# Mutating an antibody Fv against a HicA family toxin

The target was the type II toxin-antitoxin system HicA family toxin from Oerskovia turbata.

Target sequence: MVSEQKTKDVVKMLTRAGWYRGRTVGSHSTWKSADGSRSVTVPDGHKEISPGVYRKILKAMNQEEE

Starting Fv: VH: QVQLVQSGAEVKKPGSSVKVSCKASGGTFSRYNISWVRQAPGQGLEWMGGIILRRGTINYAQKFQGRVTITADESTSTAYMELSSLRSEDTAVYYCARWTNSEPEEIFWGQGTLVTVSS VL: DIVMTQSPDSLAVSLGERATINCKSSQSIKSSLTGVNKLAWYQQKPGQPPKLLIYWNSFRNSGVPDRFSGSGSGTDFTLTISSLQAEDVAVYYCQQNLNGRGTFGQGTKVEIK

Here is the predicted structure of the unmutated complex.
Amino acid sequence: MVSEQKTKDVVKMLTRAGWYRGRTVGSHSTWKSADGSRSVTVPDGHKEISPGVYRKILKAMNQEEE
Amino acid sequence: QVQLVQSGAEVKKPGSSVKVSCKASGGTFSRYNISWVRQAPGQGLEWMGGIILRRGTINYAQKFQGRVTITADESTSTAYMELSSLRSEDTAVYYCARWTNSEPEEIFWGQGTLVTVSS
Amino acid sequence: DIVMTQSPDSLAVSLGERATINCKSSQSIKSSLTGVNKLAWYQQKPGQPPKLLIYWNSFRNSGVPDRFSGSGSGTDFTLTISSLQAEDVAVYYCQQNLNGRGTFGQGTKVEIK
Repeated sequence: MVSEQKTKDVVKMLTRAGWYRGRTVGSHSTWKSADGSRSVTVPDGHKEISPGVYRKILKAMNQEEE
Repeated sequence: QVQLVQSGAEVKKPGSSVKVSCKASGGTFSRYNISWVRQAPGQGLEWMGGIILRRGTINYAQKFQGRVTITADESTSTAYMELSSLRSEDTAVYYCARWTNSEPEEIFWGQGTLVTVSS
Repeated sequence: DIVMTQSPDSLAVSLGERATINCKSSQSIKSSLTGVNKLAWYQQKPGQPPKLLIYWNSFRNSGVPDRFSGSGSGTDFTLTISSLQAEDVAVYYCQQNLNGRGTFGQGTKVEIK
């Protein structure tokens, strides 16, 4: 099934889609969509992202594809 | 709790049309997408088309282009699928399904509507 | 339209053994936004609407037993039932839903040998 993802790959995915890093608290940052209307918390201070968190990030990005 | 309730079974003659309704309850109707899928007896699932309610986009499967019309009425939270120029091979159970891109696990199916086309 | 082709059309598997169902798409079904494959697997039993097992190729839906898993890359995808149970007798469908055009494979009937 889905495994842990490398944080660098998740950060690249977010950046490519126009999301940007906002406020950071500890090892977690709030990432925002390009227009600022959506946000998701990413543990981008960790080397890997758990499957559960990865799913949440994908959901936030998939609001309504084209 | 989300429910999709479809109109009742119909018996139709070749060359006629059928219009199946799909009433949604629960949630906000305009935030969802409705797909229409049919299944002939003993056969597989066949996607016919759908409507992306938030955008008002309607998609039809190539096979049904020109024969199927999909509409929706937000005031009654009801989607419709009309299939024209019916043939015997259109005999099937017709399903509606509600889905979104952001929550793919939140798919809900109607109970199905049997349409029988016979002379 | 993207054509989904399943193989085999039917298979018989002994209780507790592995069942493997293949699905091939006629073109890429990968989201340009996230890179995930927009592939789902459904289970259908007689007289019932389909039940979602797997979404985005590898995510198991809530309540689906761990013996069900999805995998694959490119245009080739696989549903695996690691230890077939009696209640797994059903027809299985893959579906792609790229751009809201959710076409299905022809189905694979799984039976107890």

All structures and outcomes here were computed predictions, not experimental measurements.

## Step 1: Light Arg60 to Tyr

Light Arg60 in CDR-L2 (numbering is sequential along each chain) rested against target Met1. Of the variant and the starting design, our initial reference, the reference was the better predicted binder. Tyr kept the contact and added a hydrogen bond to the Met1 backbone, so the contacts did not explain the drop.

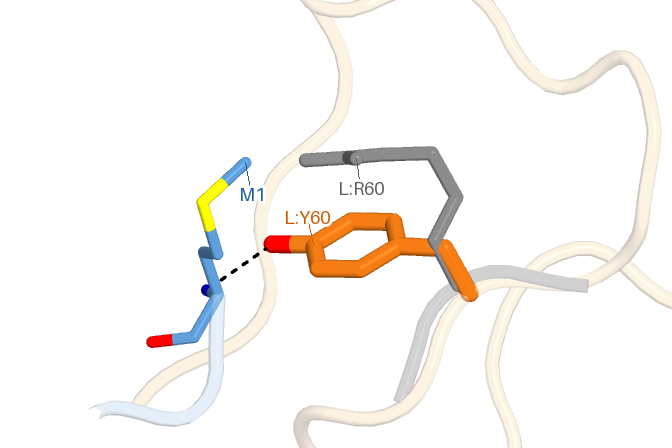
Light Arg60 (gray) to Tyr (orange), with target Met1 (blue). The close-ups each come from a single predicted structure, whose polar contacts are dashed; the text counts only contacts that most of the models share.

## Step 2: Light Phe59 to Trp

Light Phe59 in CDR-L2 lay against target Val2, Tyr54, Arg55 and Leu58. With Trp there, predicted binding was enhanced, and this became the reference. Trp traded Leu58 for target Pro51, and its larger ring probably covered this patch better.

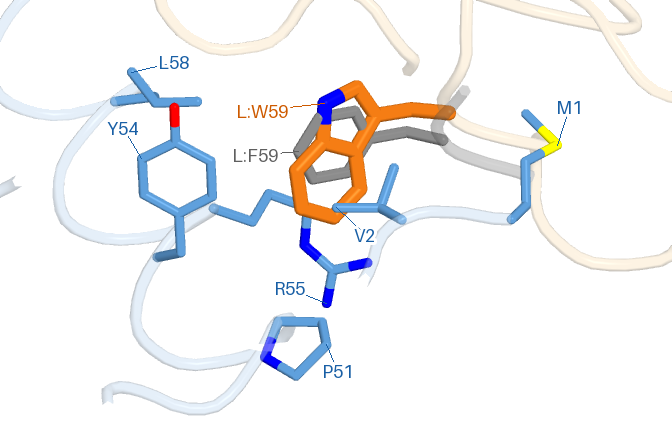
Light Phe59 to Trp, with target Val2, Pro51, Tyr54, Arg55 and Leu58.

## Step 3: Light Trp59 to Tyr

Light Trp59 touched target Val2, Pro51, Tyr54 and Arg55. Swapping it for Tyr severely undermined the modelled interaction. Tyr lost Pro51 and Tyr54, suggesting that a smaller ring with a polar tip fitted poorly.

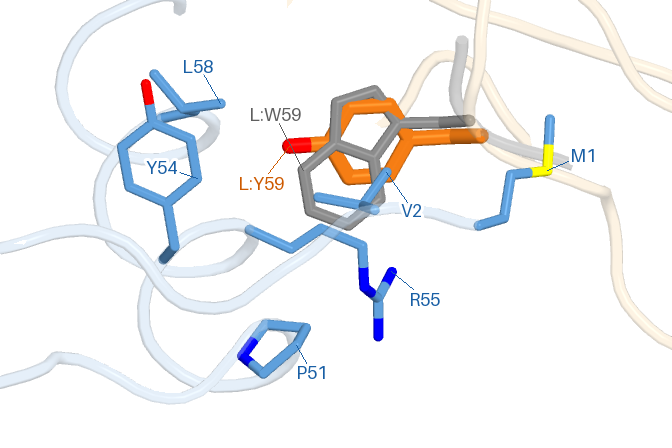
Light Trp59 to Tyr, with target Val2, Pro51, Tyr54 and Arg55.

## Step 4: Light Ser31 to Lys

Light Ser31 in CDR-L1 hydrogen-bonded to target Glu65. Lys made for an essentially unchanged predicted binder and was not kept. Despite its complementary charge, it found no stable partner, so the Ser hydrogen bond seemed dispensable.

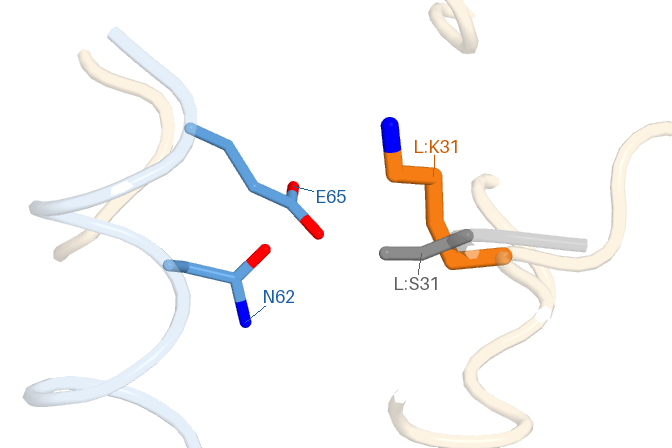
Light Ser31 to Lys, with target Asn62 and Glu65.

## Step 5: Light Leu33 to Trp

Light Leu33 in CDR-L1 leaned on target Glu65. Trp made predicted binding weaker. It reached only the same residue, apparently adding bulk that the site could not use.

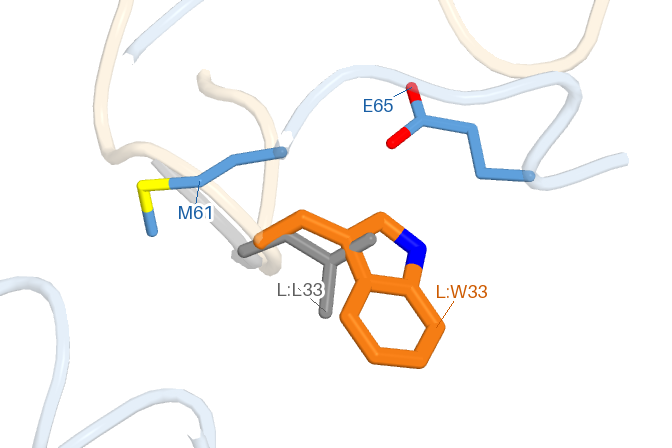
Light Leu33 to Trp, with target Met61 and Glu65.

## Step 6: Heavy Thr100 to Val

Heavy Thr100 in CDR-H3 grazed target Glu66. Neither the Val variant nor the reference was predicted to bind clearly better, so Thr stayed. Val was equally peripheral, and neighbouring heavy Asn101 lost its Glu66 contacts at no evident cost.

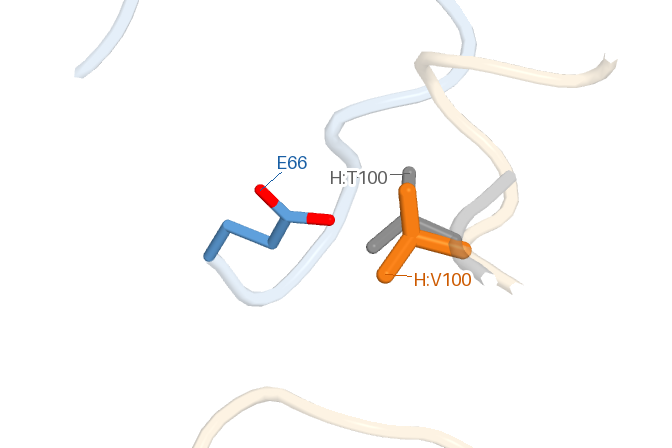
Heavy Thr100 to Val, with target Glu66.

## Step 7: Heavy Arg55 to Lys and heavy Glu105 to Ala

Heavy Arg55 in CDR-H2 lay against target Glu66 and hydrogen-bonded to its backbone, while heavy Glu105 in CDR-H3 formed a salt bridge with target Lys59. Together, the mutations undermined the predicted interaction.

Both bonds disappeared, as did backbone hydrogen bonds from CDR-H3 to Glu66. A new salt bridge between heavy Glu103 and target Arg55 apparently did not compensate, though neither mutation could be blamed alone.

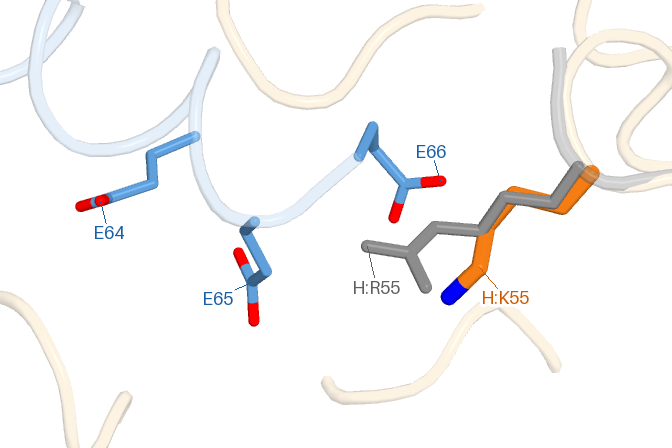
Heavy Arg55 to Lys, with target Glu64, Glu65 and Glu66.

## Step 8: Light Thr34 to Phe

Light Thr34 in CDR-L1 sat against Leu58 and Met61 on a target helix. Phe made for a far worse predicted binder. The complex could not be modelled reliably, so crowding by the ring was only a guess.

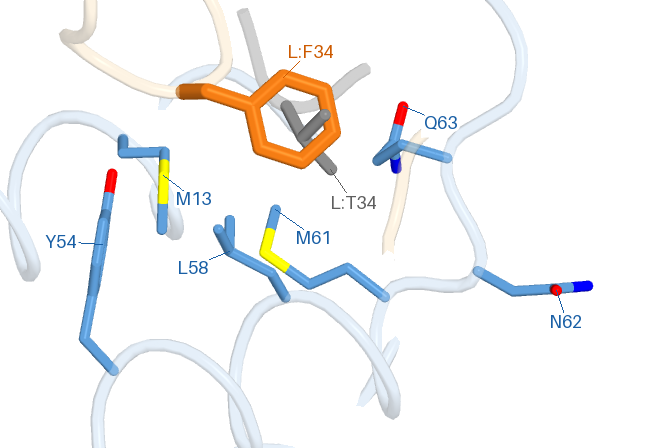
Light Thr34 to Phe, with target Met13, Leu58, Met61 and Asn62.

## Step 9: Light Leu33 to Ile and light Tyr55 to Phe

Light Leu33 touched target Glu65, and light Tyr55 in the framework brushed target Arg55. The pair made computed binding weaker. Ile additionally reached target Met61 and Glu64, while Phe remained marginal. These contacts neither explained the loss nor singled out a mutation.

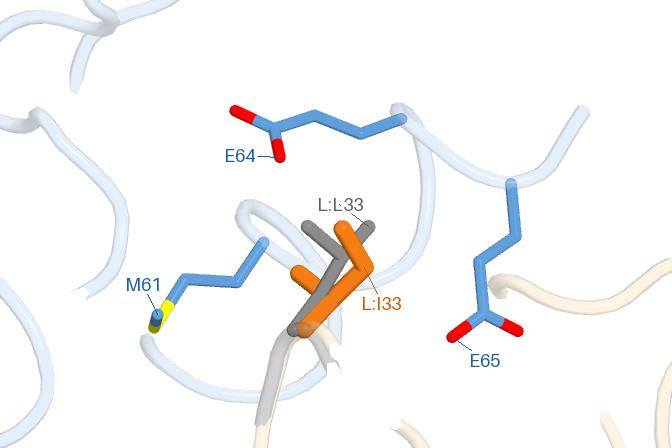
Light Leu33 to Ile, with target Met61, Glu64 and Glu65.

## Step 10: Heavy Glu103 to Asp and light Ser31 to Gly

Heavy Glu103 in CDR-H3 scarcely reached target Lys59, and light Ser31 hydrogen-bonded to target Glu65. Between this variant and the reference, the variant was the better predicted binder, and both mutations were carried forward.

Asp formed a salt bridge with Lys59, while Gly gave up the hydrogen bond. The shorter acid may have positioned its charge better, but neither mutation was tried alone.

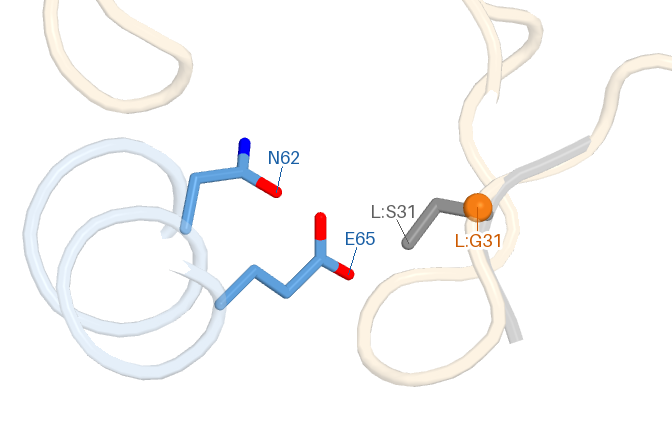
Light Ser31 to Gly, with target Asn62 and Glu65.

## Step 11: Heavy Glu105 to Asp and light Leu33 to His

Heavy Glu105 paired with target Lys59, and light Leu33 now touched target Ala17, Glu64 and Glu65. With both mutations applied, predicted binding was reduced.

Asp kept the salt bridge, and His hydrogen-bonded to both glutamates but left Ala17. Lost nonpolar contact or the shorter acid's geometry might have outweighed the new bonds.

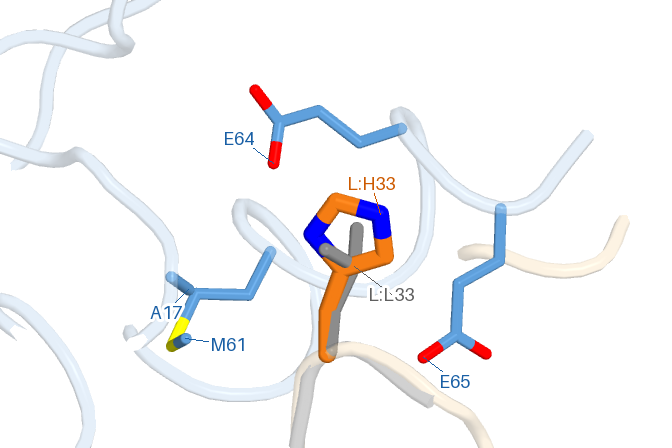
Light Leu33 to His, with target Ala17, Glu64 and Glu65.

## Step 12: Heavy Thr100 to Arg

Heavy Thr100 still only skimmed target Glu66. Arg left the modelled interaction about as it was and was not adopted. It brushed target Gln63 and Glu66 without forming a salt bridge. Like Val, it suggested that this side chain mattered little.

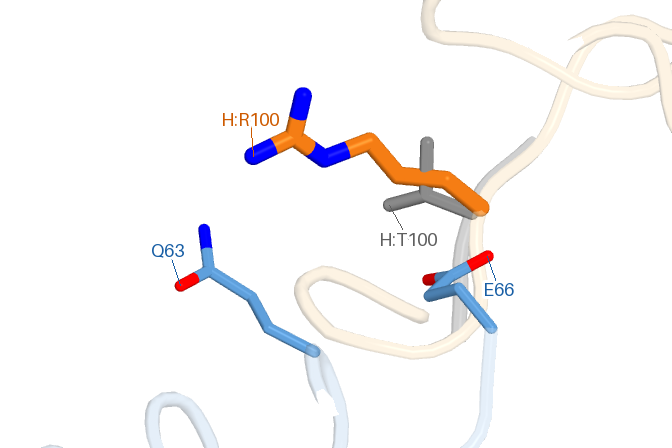
Heavy Thr100 to Arg, with target Gln63 and Glu66.

## Step 13: Heavy Asn101 to His

Heavy Asn101 in CDR-H3 met target Glu66 through packing and a backbone hydrogen bond. His made for a better predicted binder, which became the reference. It preserved those contacts and also lay against target Glu65 and hydrogen-bonded to it. The polar ring probably gave a broader grip on the target's acidic end.

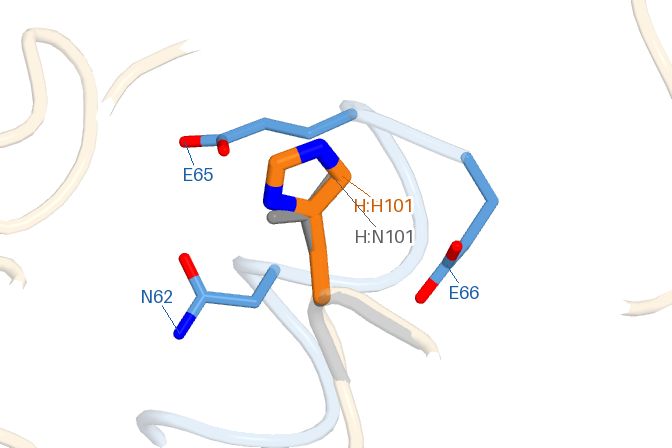
Heavy Asn101 to His, with target Asn62, Glu65 and Glu66.

## Step 14: Light Tyr55 to His

Light Tyr55 now hydrogen-bonded to target Arg55. His made predicted binding much weaker. It too hydrogen-bonded to that arginine, so the contacts left the large drop unexplained.

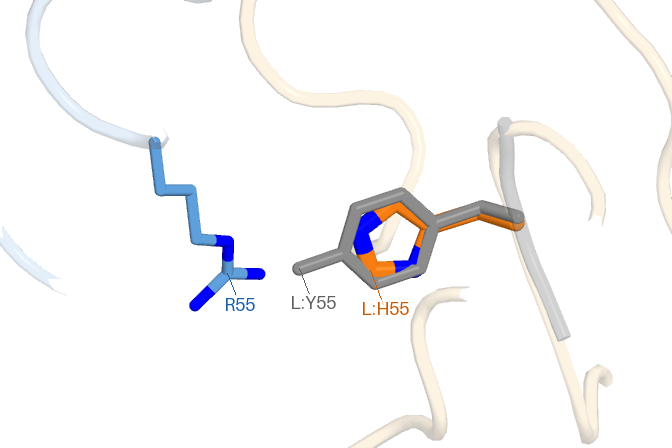
Light Tyr55 to His, with target Arg55.

## Step 15: Light Thr34 to Leu

Light Thr34 still nestled against target Leu58 and Met61. Compared with the Leu variant, the reference was by far the better predicted binder. Leu kept Met61 but exchanged Leu58 for target Asn62, and light Leu33 lost target Ala17. Together with the Phe result, this suggested room for only a small side chain.

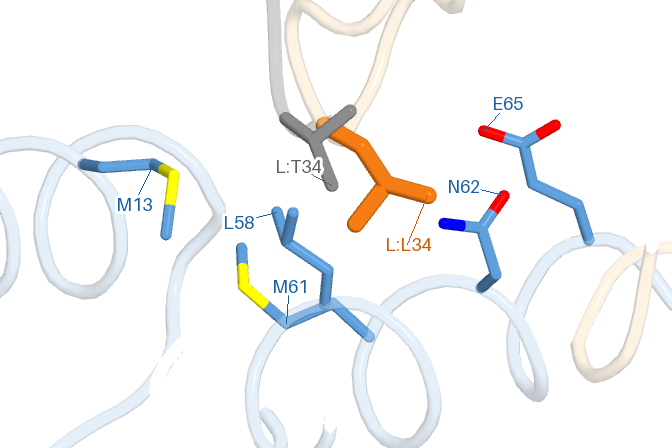
Light Thr34 to Leu, with target Leu58, Met61 and Asn62.

## Step 16: Light Trp59 to Tyr and light Leu98 to Arg

Light Trp59 now covered target Val2, Pro51, Tyr54, Arg55 and Leu58, while light Leu98 in CDR-L3 grazed target Glu65. With both mutations, expected binding was sharply reduced. Arg stayed peripheral, and Tyr again lost Pro51 and Tyr54. Given step 3, Tyr was the likelier cause.

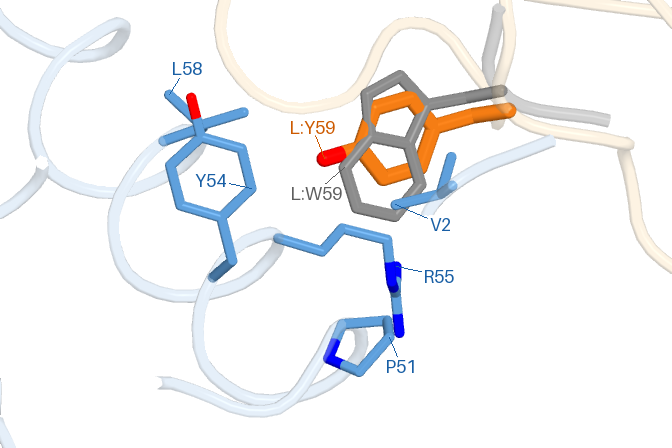
Light Trp59 to Tyr, with target Val2, Pro51, Tyr54, Arg55 and Leu58.

## Step 17: Heavy Ser102 to Asn

Heavy Ser102 in CDR-H3 touched target Asn62 and Gln63 and hydrogen-bonded to target Glu66 through backbone and side chain. Asn undermined the predicted interaction. Only the Gln63 contact survived, probably because the larger amide could not reproduce the close fit of Ser.

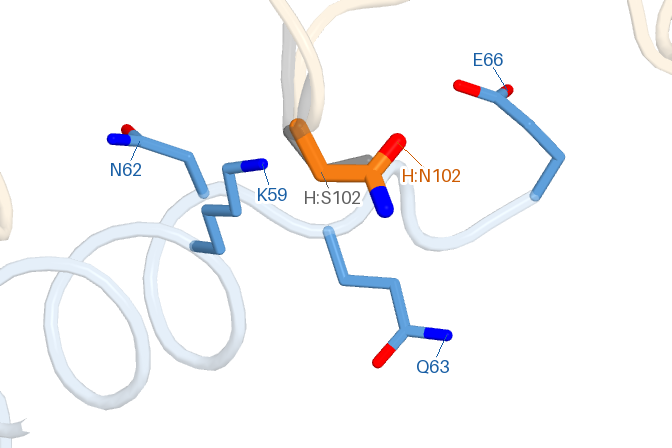
Heavy Ser102 to Asn, with target Asn62, Gln63 and Glu66.

## Step 18: Heavy Asp103 to Phe

Heavy Asp103 formed a salt bridge with target Lys59. Phe made for a worse predicted binder. Its ring rested against the lysine, but packing apparently could not replace charge pairing.

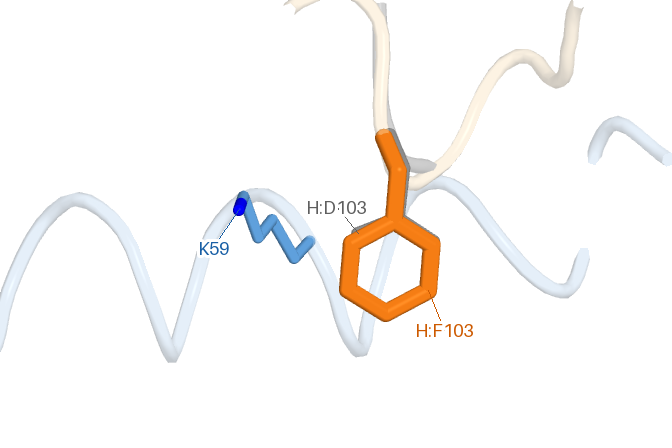
Heavy Asp103 to Phe, with target Lys59.

## The final design and what the target wanted

The best design came from step 13 and was predicted to bind far better than the start. It carried light Ser31 to Gly, light Phe59 to Trp, heavy Asn101 to His and heavy Glu103 to Asp.

Final Fv: VH: QVQLVQSGAEVKKPGSSVKVSCKASGGTFSRYNISWVRQAPGQGLEWMGGIILRRGTINYAQKFQGRVTITADESTSTAYMELSSLRSEDTAVYYCARWTHSDPEEIFWGQGTLVTVSS VL: DIVMTQSPDSLAVSLGERATINCKSSQSIKGSLTGVNKLAWYQQKPGQPPKLLIYWNSWRNSGVPDRFSGSGSGTDFTLTISSLQAEDVAVYYCQQNLNGRGTFGQGTKVEIK

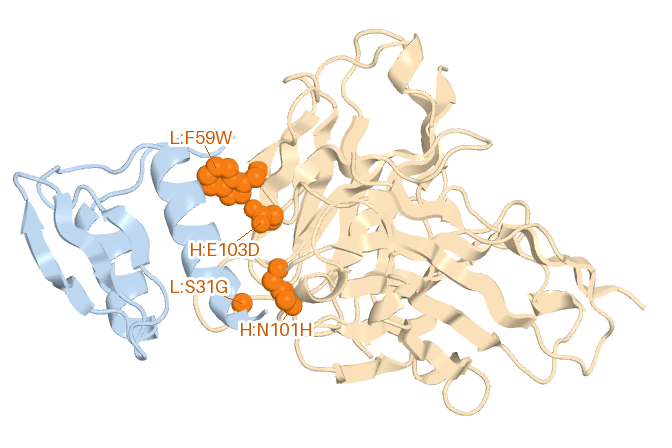
The final complex, with the target pale blue, the binder pale orange and side chains differing from the start as orange spheres.

On the light chain, the predictions favored a broad aromatic at position 59, with Trp reaching target Pro51 and Tyr54, and a small Thr at 34 against target Leu58 and Met61. They also favored keeping light Leu33 and Tyr55. Light Val36, Lys38 and Trp56 made contacts too but were never varied.

On the heavy chain, they favored acids at 103 and 105 facing target Lys59. At the target's acidic end they favored hydrogen-bond donors, namely heavy Arg55, His101 and a compact Ser102. The evidence for heavy Arg55 and Glu105 came only from paired mutations.

The predictions argued most strongly against bulk at light 34, Tyr at light 59 and His at light 55. They also gave no reason to add positive charge at light 31 or heavy 100, where it found no salt bridge despite the nearby target glutamates.